# A minibinder against the Neisseriaceae Smg homolog

The most distinctive residue of this site is a tyrosine set among acidic side chains, an aromatic ring on a negatively charged surface. It belongs to the target, the protein Smg homolog from Neisseriaceae, and its partner here is a 91-residue minibinder. All the structures and binding effects described are computed, and none is measured.

Target sequence: MRNVVAFLLEHFADVRDIPQPQDLGEMLEDAGFEYDDISDALTCVHLLDELPEINQSSLHRQQPALRVYHIEELEILSTEIRGLLHFLEHSGTINAMQREYIIHALMHLPYDNITLENAKVLALLVLWAHRSELPVLIGDELMSVLHGKSTMQ

Starting binder: MTPRERLLALVERRRDRLSPAQVARLRRVAAVEDGDLLELNLPGRTDAQILALYGVALKPPSEGPGYSWVRPPEAVREYNAARRAVARARR

Co-folded model of the target and the binder:
Amino acid sequence: MRNVVAFLLEHFADVRDIPQPQDLGEMLEDAGFEYDDISDALTCVHLLDELPEINQSSLHRQQPALRVYHIEELEILSTEIRGLLHFLEHSGTINAMQREYIIHALMHLPYDNITLENAKVLALLVLWAHRSELPVLIGDELMSVLHGKSTMQ
Amino acid sequence: MTPRERLLALVERRRDRLSPAQVARLRRVAAVEDGDLLELNLPGRTDAQILALYGVALKPPSEGPGYSWVRPPEAVREYNAARRAVARARR
């Protein structure tokens, strides 16, 4: 899905400019993207609009508390993914609402695609969709993931 | 009929409604998916329900023919629960 997300961020200035899923999916298929990449990306884009509870929670947080994970989340989300989310939130790169979006979107990916790479891709997607500022060093690392140049970190 | 043979037969039965990429993906699933997982996912389900578990959402009739690019959330959760159940049973 990283290739499709990279395409969206490159070709659309605003998440609101993205076409309806049927039109977008056909455009992406014609551009030569694989079905799984299209479907994963469009599902995650769709979820940006579906989560009023996530959008309403934690909007007025002072300092991030440790996120307590449900047993299902612990079974699915790796230590590396949870560590990434903690780092991004504690550094001020994402807020709690954006953290909850990333978790929710990951839980809606096929099991084998719930990966650290895709967690980084989803962090970029939500920051872009919310027009959030991106610290230079963290931004460079996250952007390199979209282009397949990420370090083994 | 084995679950792998059933999935392959489903793909050929629905070939007119699937893109070449979807056909290739489902054939790969039939070839490499865990046999215990197939035994959990296929019985008692329609073609549309099985397709949804493997990421192919046929459109509801009200939206026209074909498929949706957005996966049904329930089907994804059911697939992931089945993967966890198989992994847990093997520990």

That tyrosine is target Y35. In the starting model, Q22 on binder helix 2 rests against it, while binder R25 forms a salt bridge with the adjacent target D36. A binder loop crosses the middle of the site, laying W69 and V70 against target L42 and its neighbours and pairing R71 with target D40. Farther along, binder helix 5 follows the target stretch from H108 to D112 and reaches target E75.

Each design makes one replacement in the working design, meaning the best-ranked sequence up to that point.

## Helix 2 and the central loop

With A21L, computed binding is essentially unchanged. The alanine, on binder helix 2, has no consistent contact with the target, whereas leucine reaches target E29. A hydrocarbon side chain leaning on a glutamate probably buries too little nonpolar surface to matter, and the starting sequence remains the working design.

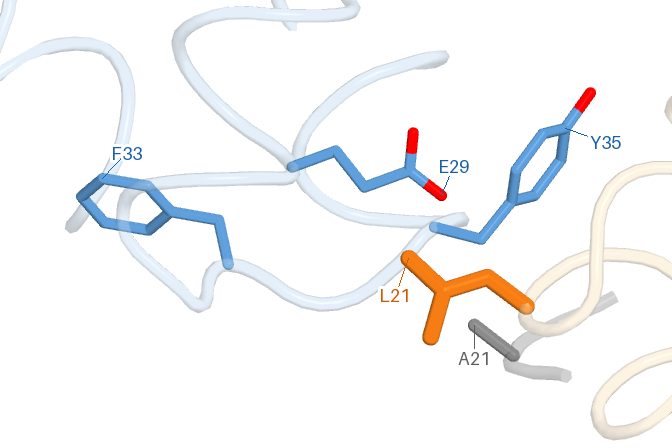
Binder A21L near target E29, F33 and Y35, with the old side chain gray, the new one orange and target residues blue. Only one of the repeated predictions is pictured each time, with dashes for its possible hydrogen bonds; a bond that most other predictions lack is treated as absent in the text.

Predicted affinity rises with V70I. In the binder loop, isoleucine touches the same target residues as valine, P21, L42 and H46, and elsewhere binder R84 settles against target E75. The extra carbon plausibly fills this largely nonpolar patch more completely while preserving valine's branched shape. I70 is carried forward.

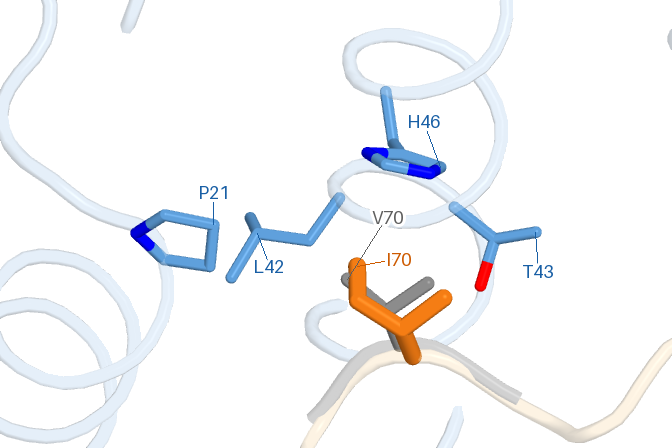
Binder V70I among target P21, L42, T43 and H46.

R28H ranks about level with the working design. Neither arginine nor histidine at this helix 2 position engages the target steadily in these models, which may be why the exchange matters so little. Binder W69 loses a contact with target Q22 at no evident cost, and R28 stays.

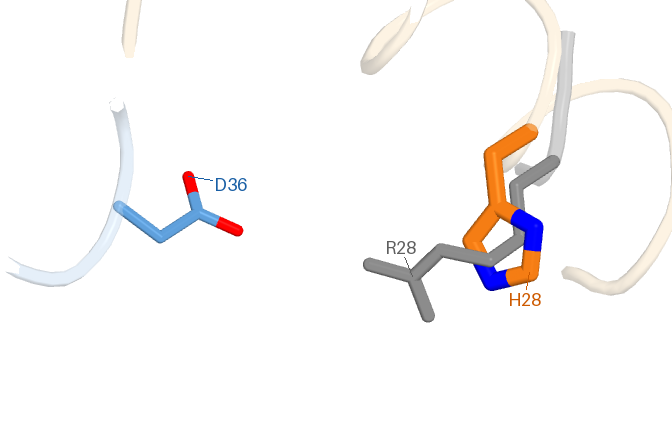
Binder R28H beside target D36.

## Helix 5 and the nonpolar patch

Computed binding goes down sharply with N80M. The asparagine, on binder helix 5, hydrogen-bonds to the backbone of target L109 and Y111 and lies against Y111. The methionine design cannot be placed reliably on the target, so the explanation is an inference: exposed backbone favors a polar partner, and methionine has no amide to offer.

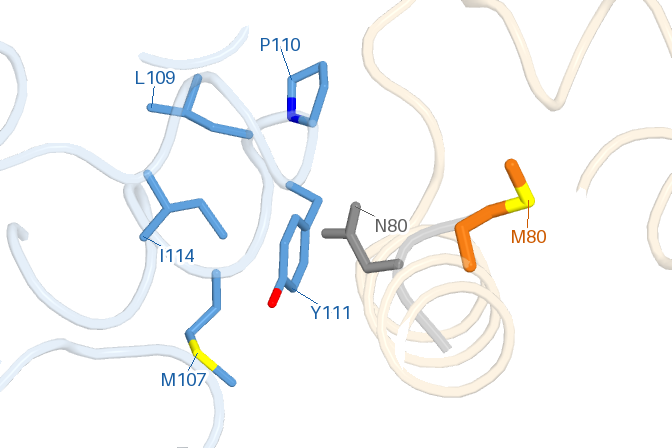
Binder N80M laid onto the earlier design's pose, with target M107, L109, P110, Y111 and I114.

I70E scores far below the working design. Isoleucine's contacts with target P21, L42 and H46 give way to a model with no dependable binding arrangement. Burying a carboxylate against proline and leucine is probably costly, which agrees with the gain from adding hydrocarbon at this loop position.

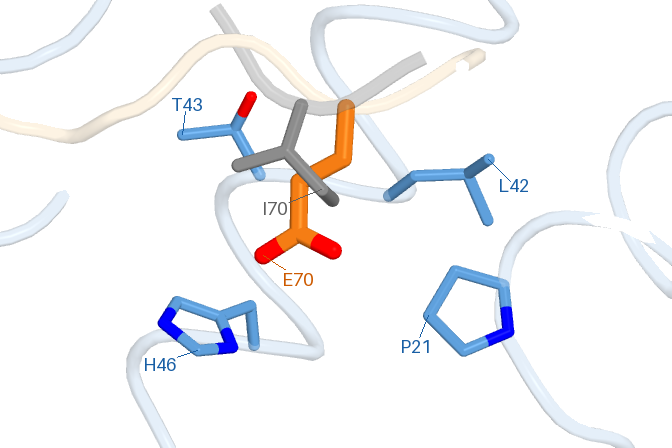
Binder I70E with target P21, L42, T43 and H46.

## The acidic surface around target Y35

R25Y is predicted to stabilize the complex greatly. Arginine's salt bridge to target D36 disappears, but the tyrosine still lies against D36 and also meets target Y35. A turn away on helix 2, binder A21 now touches target E29 and Y35 and makes a backbone hydrogen bond with E29. In exchange, binder Y67 leaves target Y35, and binder R71 loses its links to target D36 and S39. The aromatic contact and a closer seating of helix 2 seem to outweigh these losses. Y25 joins I70 in the working design.

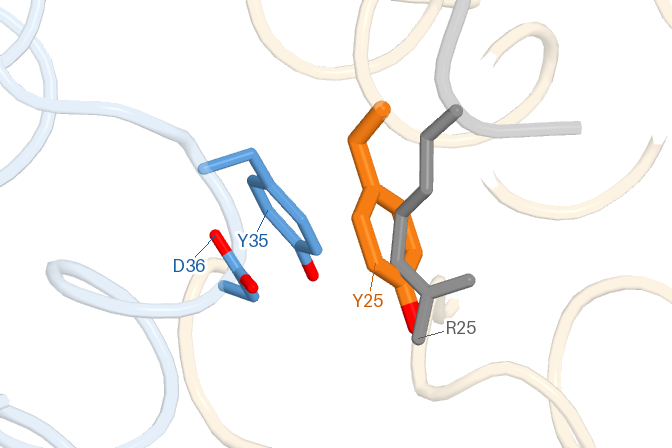
Binder R25Y next to target Y35 and D36.

Predicted affinity falls steeply with Y25E. The ring's packing against target Y35 and D36 is gone, and a negative charge now sits near D36. Binder R28 also loses the salt bridge it makes to target E34 in the working design. Binder R71 regains its hydrogen bond to target S39, apparently small compensation for repulsion and lost packing.

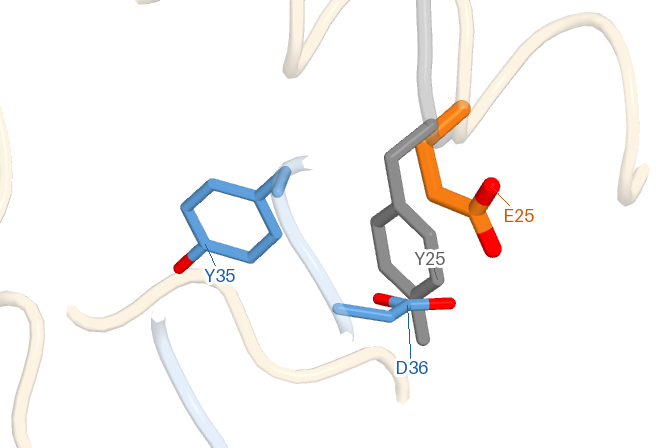
Binder Y25E facing target Y35 and D36.

A21R ranks worse than the working design. Arginine touches target E29 and G32, but gives up alanine's backbone hydrogen bond to E29 and its contact with target Y35. A positive charge looks attractive on this acidic surface, yet no salt bridge appears. With Y25 present, a small side chain probably lets helix 2 approach more closely; leucine was tolerated earlier, when position 21 had no steady contacts to lose.

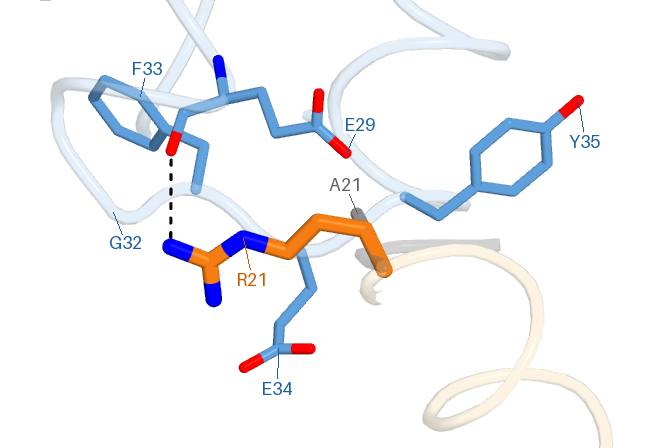
Binder A21R with target E29, G32, F33, E34 and Y35.

With A21E, computed binding drops a long way. Alanine fits against target E29 and Y35, whereas the glutamate design has no trustworthy docked structure. Glutamate would add bulk and bring like charge toward E29, which could explain why it fares worse than arginine.

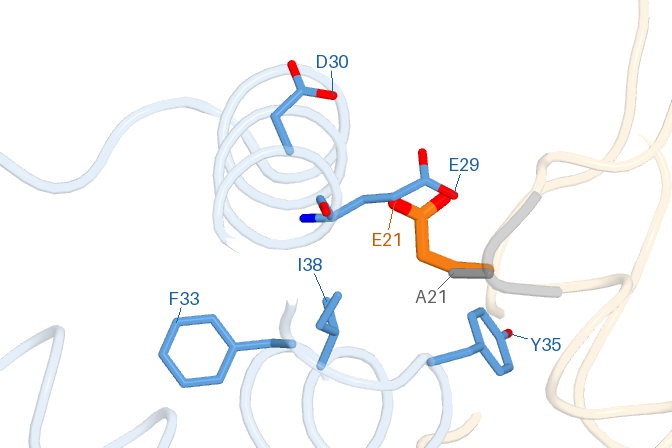
Binder A21E superimposed on the earlier design's pose, with target E29, D30, F33, Y35 and I38.

## Along the loop and helix 5

P73G is predicted to destabilize the complex severely. The proline sits near the start of binder helix 5 against target H108, and with glycine the binder's placement becomes uncertain. Glycine removes both the ring's contact surface and its restraint on the backbone, and either loss could be responsible.

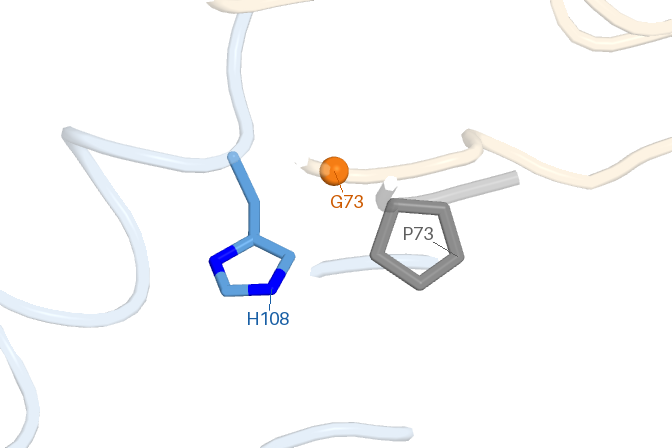
Binder P73G laid onto the earlier design's pose beside target H108.

Y67R ranks far worse than the working design. This loop tyrosine only grazes target Q22, yet the arginine design yields no convincing complex. The contacts do not explain the result, though the ring may help shape the binder's own loop.

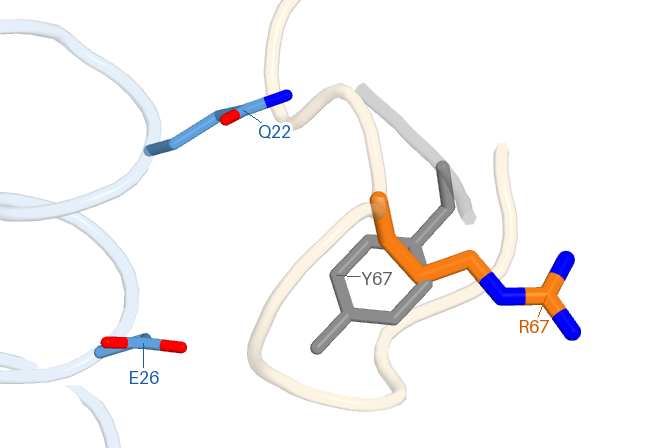
Binder Y67R near target Q22 and E26.

R84H brings a large fall in predicted affinity. From helix 5, the arginine forms a salt bridge with target E75 and lies along target I76 and Y111. Histidine is shorter and mostly uncharged, so it probably cannot serve both roles, and its model does not settle on a binding mode.

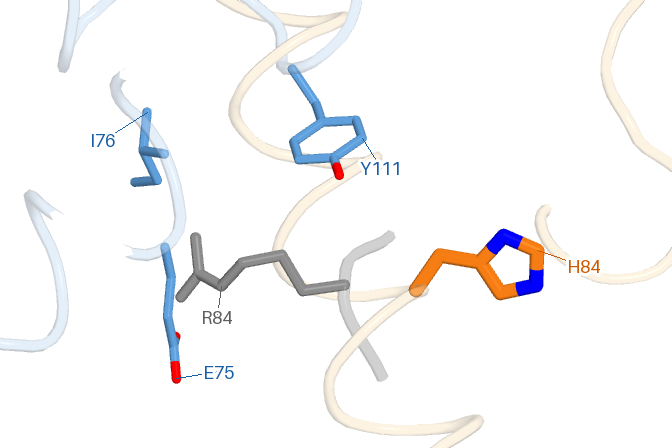
Binder R84H overlaid on the earlier design's pose, with target E75, I76 and Y111.

The R71Q design also scores far below the working design. The loop arginine pairs with target D40, touches target P110 and makes a backbone hydrogen bond with target T43, tying two parts of the site together. No reliable structure emerges for glutamine. It could in principle keep a backbone bond, so lost charge and reach are the likelier causes.

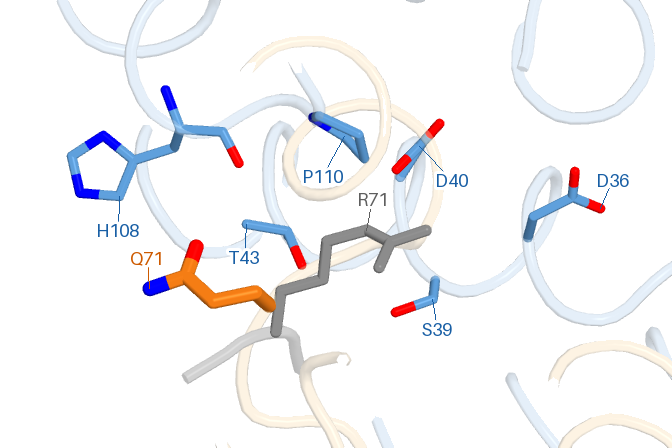
Binder R71Q on the earlier design's pose, with target D36, S39, D40, T43, H108 and P110.

N80M, now made with Y25 present, again sends computed binding far down. Asparagine bonds to the backbone of target L109 and Y111 and rests on P110 and Y111, while methionine again leaves the complex poorly defined. The gain at helix 2 apparently cannot cover this loss at helix 5.

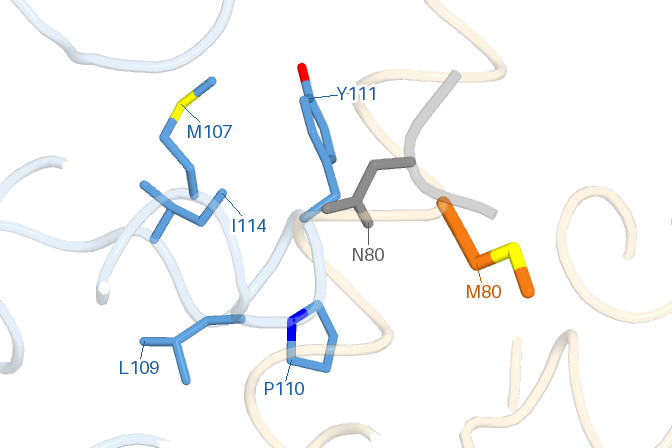
Binder N80M placed on the earlier design's pose, among target M107, L109, P110, Y111 and I114.

## The surroundings of target Y35 and Y111

Predicted affinity falls heavily with Y25D. Aspartate trades the ring's contacts with target Y35 and D36 for a like charge beside D36. Binder A21 loses its hold on target E29, and binder R28 its salt bridge to target E34, although binder R71 recovers its bond to target S39. Both acids fare badly here, which points to charge and the missing ring more than to side-chain length.

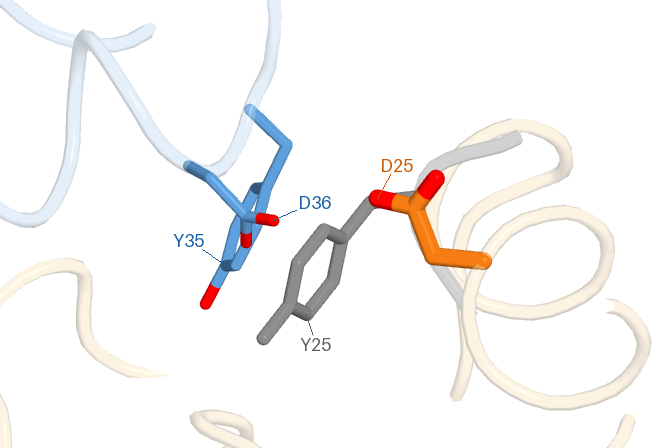
Binder Y25D alongside target Y35 and D36.

V76L ranks much worse than the working design. Valine on helix 5 sits against target H108, and the leucine design cannot be positioned with any certainty. As in V70I, only one carbon is added, but here the branch point also moves outward, perhaps crowding a closely fitted spot.

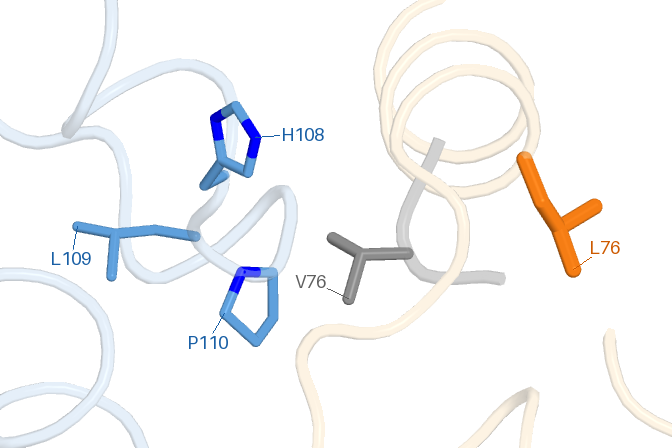
Binder V76L laid over the earlier design's pose, with target H108, L109 and P110.

Computed binding goes up with A87E. Alanine at this helix 5 position makes no lasting contact, whereas glutamate reaches target Y111, lying against it and forming a hydrogen bond. An acid probably suits this position because its partner is a neutral tyrosine, while binder positions 21 and 25 face carboxylates. E87 enters the working design.

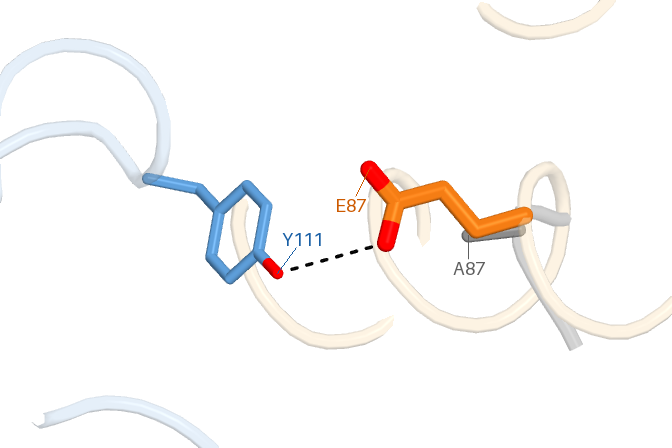
Binder A87E beside target Y111.

N80Y is predicted to destabilize the complex strongly. Asparagine's hydrogen bonds to the backbone of target L109 and Y111, and its fit against P110 and Y111, give way to a model with no credible placement. Tyrosine can hydrogen-bond, but its hydroxyl lies at the end of a bulky ring. Taken with methionine, this suggests that the position needs a compact polar group.

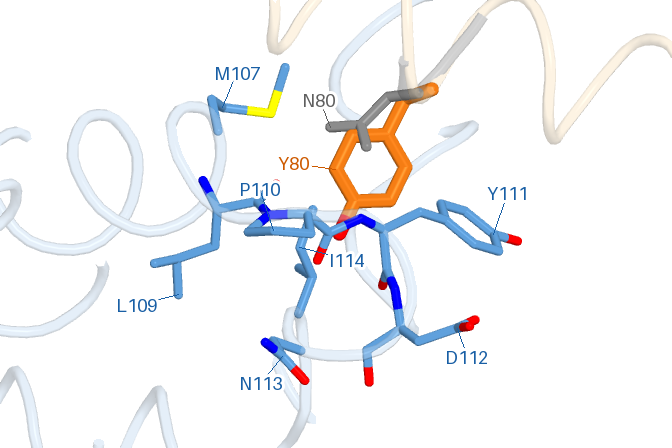
Binder N80Y set onto the earlier design's pose, with target M107, L109, P110, Y111, D112, N113 and I114.

## The whole interface

The best design overall is R25Y+V70I+A87E, whose computed binding ranks far better than that of the starting sequence, and its interface is modelled with confidence.

Final binder: MTPRERLLALVERRRDRLSPAQVAYLRRVAAVEDGDLLELNLPGRTDAQILALYGVALKPPSEGPGYSWIRPPEAVREYNAARRAVERARR

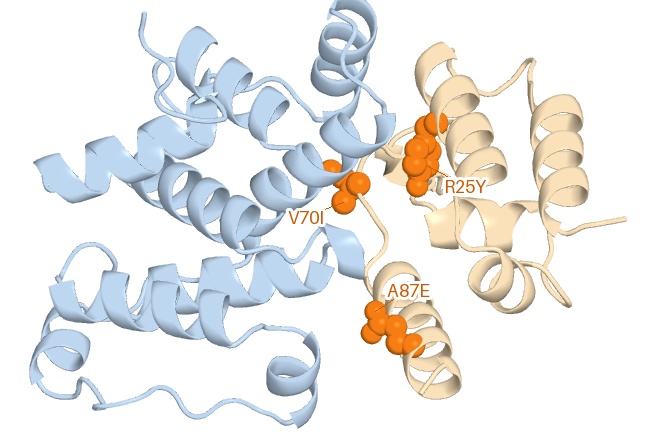
The final complex, with the target pale blue, the binder pale orange and the side chains of R25Y+V70I+A87E as orange spheres.

Around target Y35, the predictions favor close packing from binder helix 2, with a tyrosine at 25 and, alongside it, a small residue at 21. In the binder loop, they favor a branched hydrophobic side chain at 70, isoleucine over valine, and an arginine at 71 to meet target D40. Binder W69 makes broad contact beside them, though it is never replaced.

Along binder helix 5, the preferred residues are proline at 73 and valine at 76 against target H108, asparagine at 80 for the target backbone, arginine at 84 for target E75, and glutamate at 87 for target Y111.

The predictions disfavor acids at binder positions 21, 25 and 70, bulkier side chains at 76 and 80, glycine at 73, arginine at 67, and shorter neutral substitutes for the arginines at 71 and 84. Acidic as this target is, the models reward matching each side chain to its immediate neighbours over simply adding positive charge.